Antibody Fv design against an Oceanospirillaceae response regulator

The target is a response regulator from an Oceanospirillaceae bacterium, possibly a single domain of it: MKRSVLIIDDDQFTVEAAREMLAPYYKLFFAIEAKTGLNIALRHKPDLILLDLKMPKLGGFEFIEAYRKAADDEMPFIVMSAHTSDEMKHRADELGVLYFIEKPLNATFLPLAIEAIFEGLDLQKQQGISSKQ

The starting Fv, numbered sequentially along its heavy (HC) and light (LC) chains, is: VH: DVQLQESGPSLVKPSQTLSLTCSVTGDFIRFSIWSWIRKFPGNRLEYMGFVFFNNYTRYNPSLKSRISITRDTSKNQYYLDLNSVTTEDTATYYCANFPPEYWGQGTLVTVSA VL: DIVLTQSPATLSVTPGNSVSLSCRASQSVDIYLHWYQQKSHESPRLLIKYASQLESGIPSRFSGSGSGTDFTLSINSVETEDFGMYFCQQFQSEPLTFGGGTKLEIK

The predicted pose of the binder on its target:
């Protein structure tokens, strides 16, 4: 019934903040390591992955590439970063990322951004279902 | 760098619709949320609303029945329509990203009979 | 709506002196507060984001502090180009709101 969101960020304080902001609205999964996050994503198939770009060992863009090699689906990604650049945004766009959030996270606007993304995905399914029928 | 420029009429009659365009240029704008803000005579600023790349919108409740913000991705343009204007809508109108960091130059719109 | 109250409304200062501008919120906005400068016939210019982060290209004589409900913009050794209007703006809660502004003018 509730949509699910997986949050992957090695900063435990960011993970706890996201839990407080999103738990009223969504079923949540969490990972503080990219490998753990990948295992959760493949097993539970969340409706959306919210992903930090700068993580030890496996960065967020490499995570997306790894997920797409391991799964044959159109998993929606939103990425977050404390520091942004045009190069990061271009790479996110090339990888089909739906949105880019600058940290620090905001309790009002993080849920709003996720709502906007889900509404956009629903419109695409509605239009795609109509054209396939 | 992102650049924003407002365009539209400088004079609108009461009861008409005020329609403005924001043209956006820059290296990368796909993830930006775009906003409209106005400054009244007397230096009061009012945040009007914003639009996502997927047409999701949020409006200041004070304007909710009169305002529409839309976009044309192929032109990198964003639009403000404000219906049923009165002289109290006279202001300088700005487009900006969200949260506002880059602002257009602003365009003064006078609502007068 | 969150009301941002800026004080003083007008601040007269001799160049070279330091000033502090106040912004008070009617309820907590955490750190989600920006400061802008607006000179006559210009667009607002972002000075400080997230209460205390100096925007790239802004002189280091500008600084911001505070969290929750009380915020301060400080200008060390005011220069003649600093005169104009200063606004705070919160983005913790919809609708986003601005303060009424402080006019910084030459004494």

All structures and effects described here are computed, and none has been confirmed by experiment.

Round 1 combines HC F31L, F50Q and F53H with LC F91I, and is predicted to be strongly deleterious. The original HC phenylalanines cover target L98, Y99 and F109, among others. The variant cannot be placed reliably, so its contacts offer no explanation. The starting Fv remains the working design.

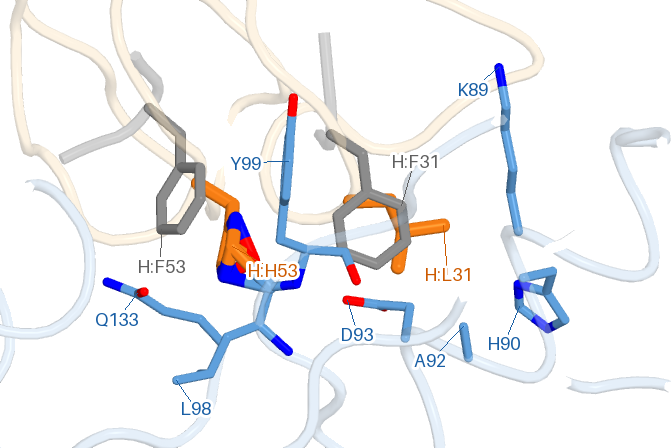
HC F31L and F53H near target K89, D93, L98 and Y99, with old side chains gray, new ones orange and target residues blue. Throughout, dashed lines are the polar contacts of just the one model drawn; the text goes by what most predictions agree on, which may be fewer bonds.

Round 2, HC I33Q and Y56K, is predicted to diminish binding. HC Q33 adds a hydrogen bond to target Y99. In CDR-H2, HC K56 forms a salt bridge with target E119 but gives up the tyrosine's hydrogen bond and packing with E115. HC F53 also leaves target L98, and the new polar contacts apparently do not cover these losses.

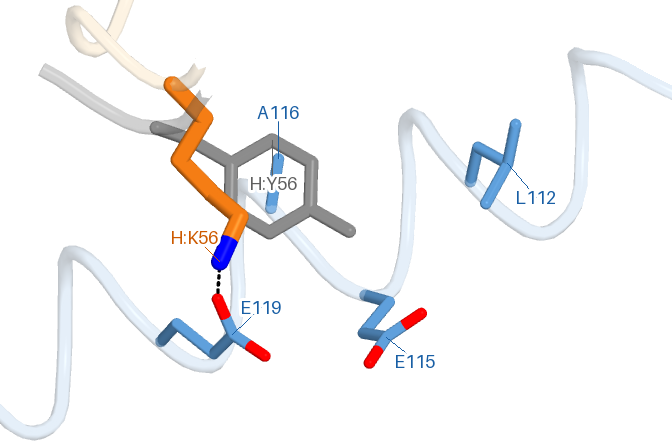
HC Y56K beside target E115, A116 and E119.

Round 3 pairs HC F50Y with R58N, and is predicted to diminish binding sharply. The original residues rest on target F109 and L112, respectively. Added polarity may suit this hydrophobic helix face poorly, but no dependable pose emerges to check that.

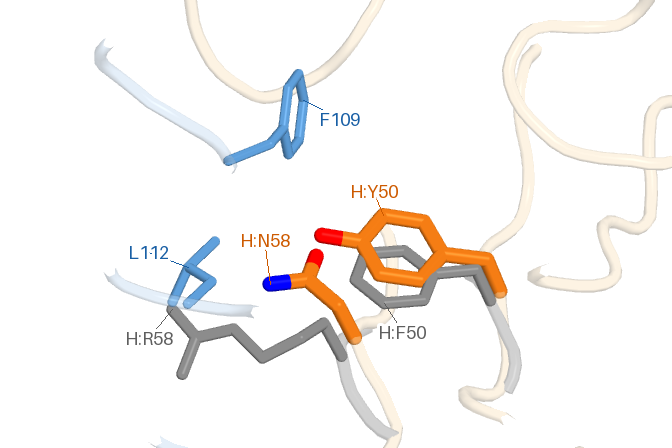
HC F50Y and R58N with target F109 and L112.

Round 4 tries HC F31H, I33M and Y56M with LC S93Y, a set predicted to be highly deleterious. HC F31 lies between the target's K89–D93 helix and Y99–F100 strand, which histidine only grazes, and neighboring HC R30 loses its hydrogen bond to the target V97 backbone. HC M56 drops the acidic contacts, while HC M33 and LC Y93 change little. A loosened CDR-H1 is a plausible cause.

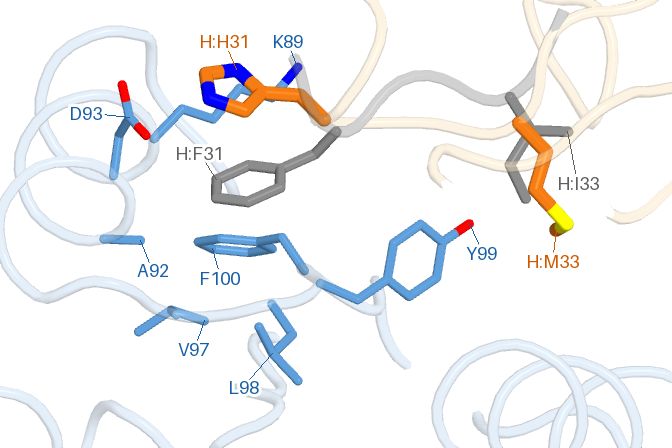
HC F31H and I33M near target K89, D93, Y99 and F100.

Round 5, HC I33M with LC F91D, is predicted to diminish binding greatly. The pose shifts, HC residue 33 moves from target Y99 to A113, and the backbone hydrogen bond of LC residue 91 switches from target N106 to T108. The aspartate sits against target F109, probably a costly place for a charge.

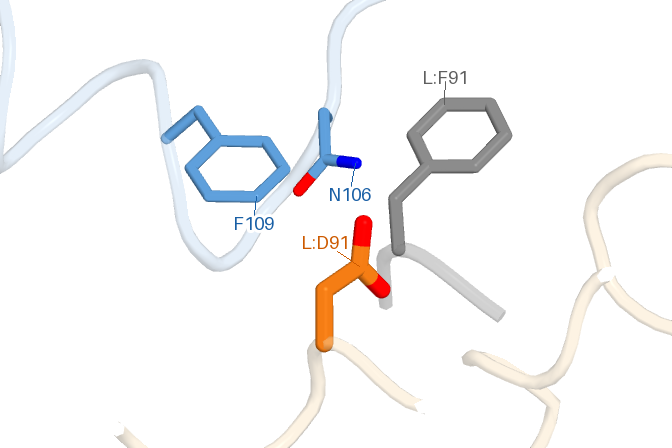
LC F91D beside target N106 and F109.

Round 6 makes HC F31I and Y56P with LC Y32N and F91S; the predicted effect is strongly deleterious. HC I31 gains a backbone hydrogen bond with target F100, but the pose moves, and HC P56 and LC N32 hold no lasting contact. Losing the tyrosines' packing on the target's E115–E119 helix and L105–N106 loop likely outweighs the gain.

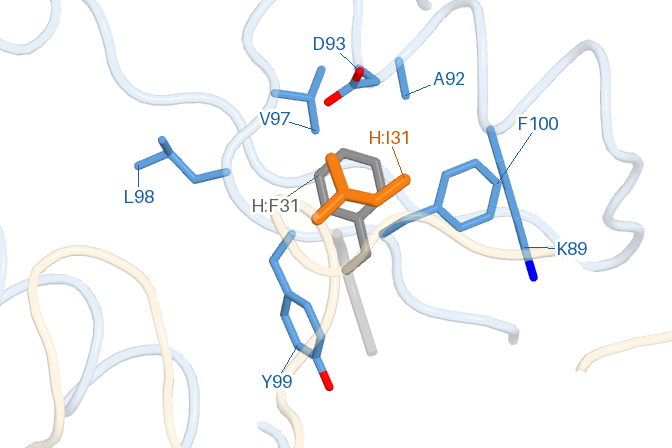
HC F31I among target K89, D93 and F100.

In round 7, HC R30M and Y56F with LC Y50V and F91S are predicted to diminish binding severely. Methionine still touches target D93 but cannot reproduce the arginine's salt bridge there or its hydrogen bond to V97. HC F56 lacks the hydroxyl that bonds to target E115. LC V50 stays on target P104 and LC S91 bonds to N106 and T108, so suspicion falls mainly on the HC losses.

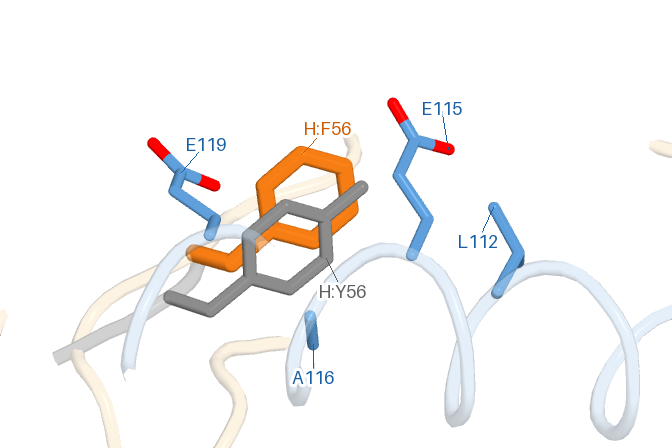
HC Y56F facing target E115, A116 and E119.

Round 8, comprising HC F53Y, N54K, Y56L and F98I, is predicted to be deleterious. HC Y53 leaves target L98 and Y99, HC K54 forfeits a hydrogen bond to the target A116 backbone, and HC L56 reaches only A116. HC I98 keeps target F109, which suggests that the cost lies in CDR-H2.

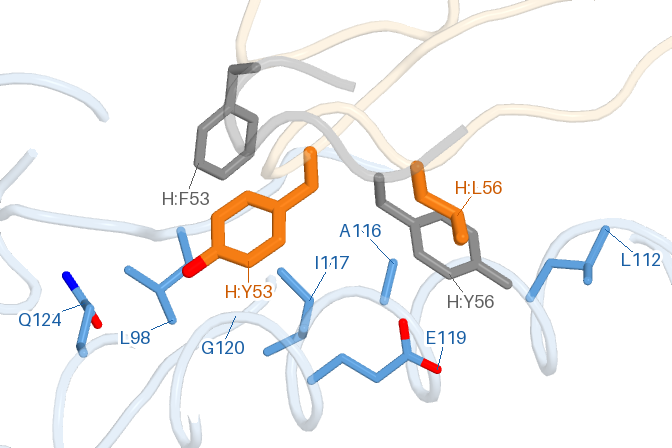
HC F53Y and Y56L near target L98, A116, I117 and E119.

Round 9 combines HC Y56K and R58Y, and is predicted to be very deleterious. The lysine again pairs with target E119, but HC Y58 does not replace the arginine's packing on target L112, and HC F31 slips off target Y99. The drop exceeds that of round 2, hinting that HC R58 matters.

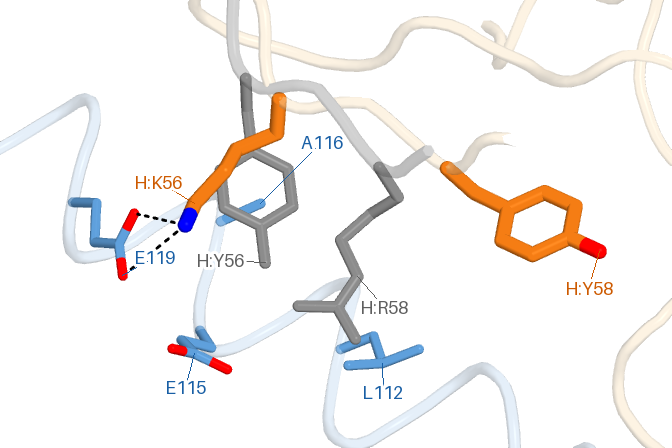
HC Y56K and R58Y with target L112, E115 and E119.

Round 10, HC F50H, F52I and F98R with LC Q92M, is predicted to diminish binding drastically. HC F50 and F98 both contact target F109, so their replacements bring polarity and charge to an aromatic site. Without a trustworthy pose, that explanation is tentative.

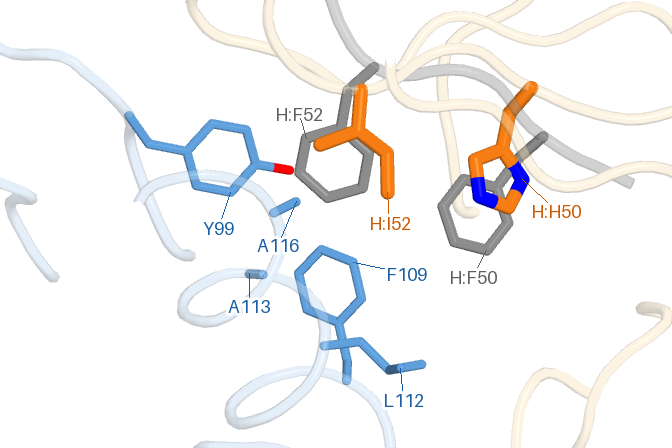
HC F52I and F50H near target F109, A113 and A116.

Round 11 combines HC F31L, F53V and Y56K with LC Y32F, and is predicted to boost binding. HC L31 packs on target K89, D93 and Y99 and makes a backbone hydrogen bond with F100. HC D27, previously near the like-charged target D86, forms a salt bridge with K89, to which HC S32 also hydrogen-bonds. HC V53 retains target Y99 and I117, HC K56 pairs with target E119, and LC F32 keeps its loop packing despite losing a hydrogen bond.

A better-seated CDR-H1 may explain the gain, though HC F31L and Y56K also appear in unfavorable sets, so context evidently matters. This variant becomes the working design.

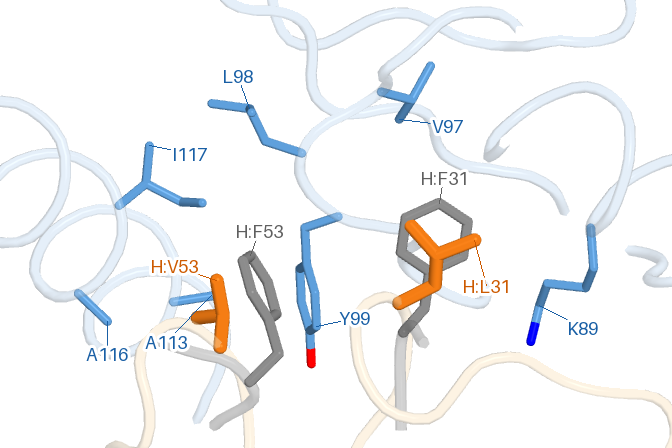
HC F31L and F53V with target K89, Y99 and I117.

Round 12 introduces HC S32Q, F50Y and N54Q with LC K49R, and is predicted to be strongly deleterious. The longer glutamines lose the hydrogen bonds from HC S32 to target K89 and from HC N54 to the target A116 backbone, suggesting that short side chains fit these sites. HC Y50 still meets target F109, and LC R49 preserves the salt bridge to target E102.

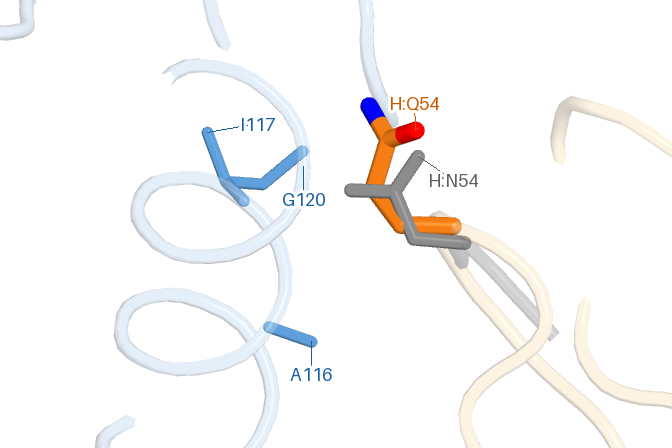
HC N54Q beside target A116, I117 and G120.

Round 13, HC F28Y and L31V with LC I31Y and F32Y, is predicted to diminish binding markedly. It alters the CDR-H1 residues lying on target K89 and D93 and the CDR-L1 residues by the target's P104–N106 loop. The resulting pose is too uncertain to show a cause.

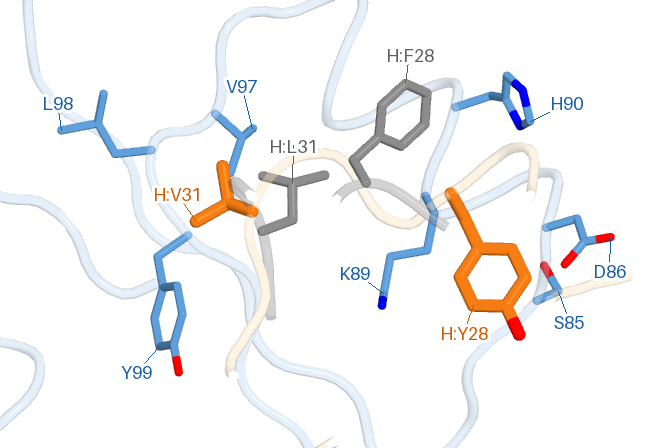
HC L31V and F28Y near target K89, H90 and Y99, with the variant laid onto the earlier design's pose.

Round 14 tries HC L31I, F98M and E101F with LC Q92Y, which together are predicted to be highly deleterious. HC I31 only brushes the target strand and lacks leucine's bond with F100, while HC R30 and S32 lose hydrogen bonds too. HC M98 and LC Y92 preserve existing contacts, and HC F101 removes a like-charge pairing with target E102 but gains no contact. Isoleucine's branching near the backbone may unsettle CDR-H1.

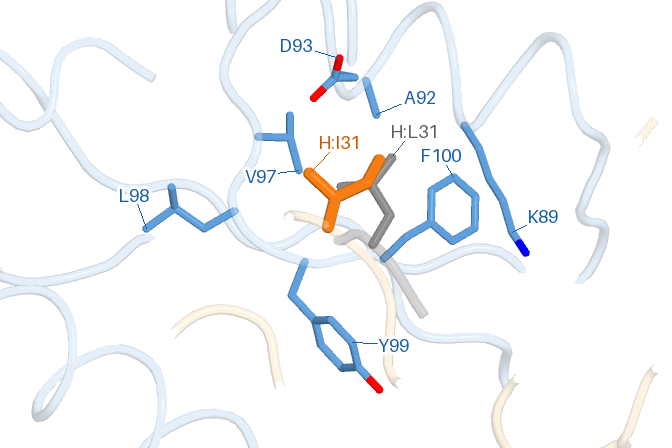
HC L31I among target K89, L98, Y99 and F100.

In round 15, HC I33Q, F52I and P99N with LC E94L are predicted to be beneficial. HC Q33 moves from target Y99 to F109, while HC I52 takes up Y99 and keeps L112. LC L94 replaces a charge beside target F109 with hydrophobic packing on it and T108. HC K56 adds a salt bridge to target E115, LC K49 loses its own to target E102, and HC N99 stays peripheral. Better coverage of the helix may be responsible, although no substitution is isolated. All four enter the working design.

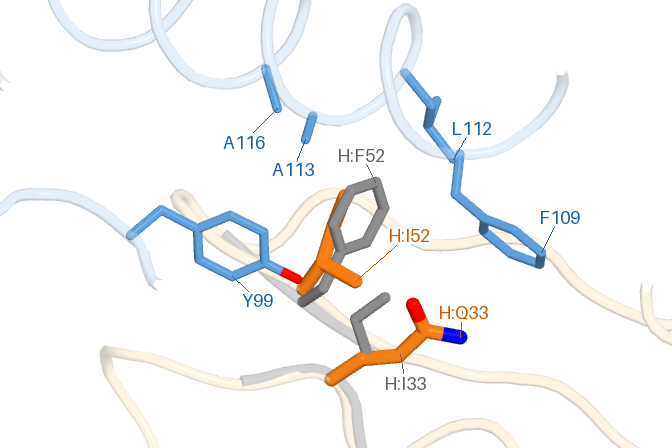
HC F52I and I33Q with target Y99, F109 and L112.

Round 16, HC F98N with LC F91Q, is predicted to boost binding. HC N98 withdraws from target F109, as does LC L94, while LC Q91 packs there and retains the backbone hydrogen bond to target N106. LC F32 gains target P104, LC Y50 gains target E102, and the LC K49 salt bridge returns. Removing two rings may let the LC settle closer, and both substitutions are kept.

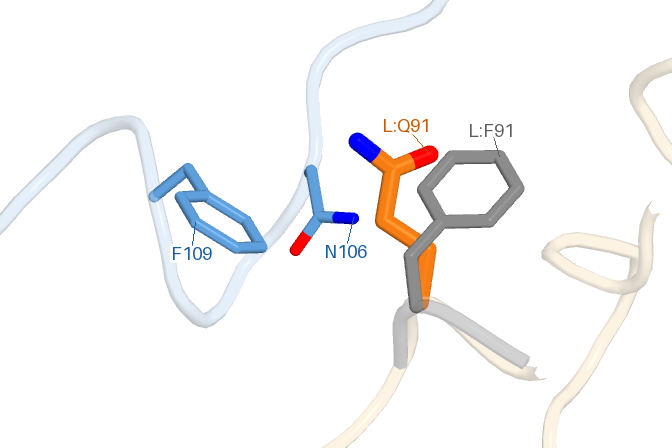
LC F91Q beside target N106 and F109.

The round 16 design is the best overall, with a confidently modeled interface and predicted binding far above that of the starting Fv: VH: DVQLQESGPSLVKPSQTLSLTCSVTGDFIRLSQWSWIRKFPGNRLEYMGFVIVNNKTRYNPSLKSRISITRDTSKNQYYLDLNSVTTEDTATYYCANNNPEYWGQGTLVTVSA VL: DIVLTQSPATLSVTPGNSVSLSCRASQSVDIFLHWYQQKSHESPRLLIKYASQLESGIPSRFSGSGSGTDFTLSINSVETEDFGMYFCQQQQSLPLTFGGGTKLEIK

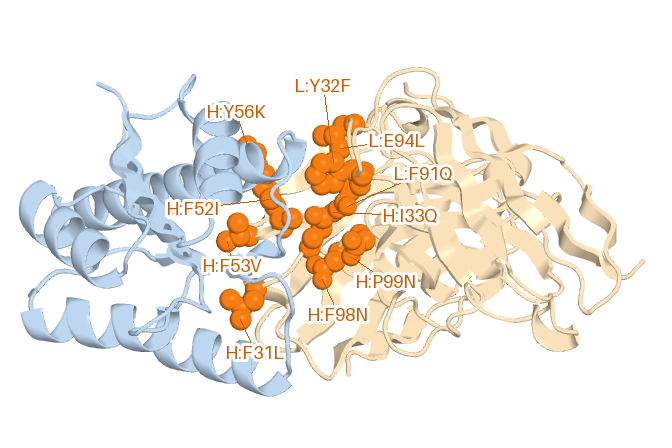
The final complex, with the target pale blue, the binder pale orange and side chains that differ from the start as orange spheres.

Around target K89, D93 and the Y99–F100 strand, the predictions favor HC D27 and R30 for salt bridges, F28 and L31 for packing, and a short S32 for hydrogen bonding. On the target's F109–I117 face they favor hydrophobic HC F50, I52 and V53, uncharged HC Q33 and LC Q91, and leucines at LC 94 and 96. HC R58 covers target L112, HC N54 bonds to the target A116 backbone, and HC K56 complements target E115 and E119. Along the target's E102–N106 stretch, they favor a positive charge at LC 49 and aromatics at LC 32 and 50.

The predictions argue against charge beside target F109, histidine, isoleucine or valine at HC 31, longer side chains at HC 32 and 54, and replacing HC R30, F50 or R58. Every round changes several residues, so these preferences are inferences about combinations.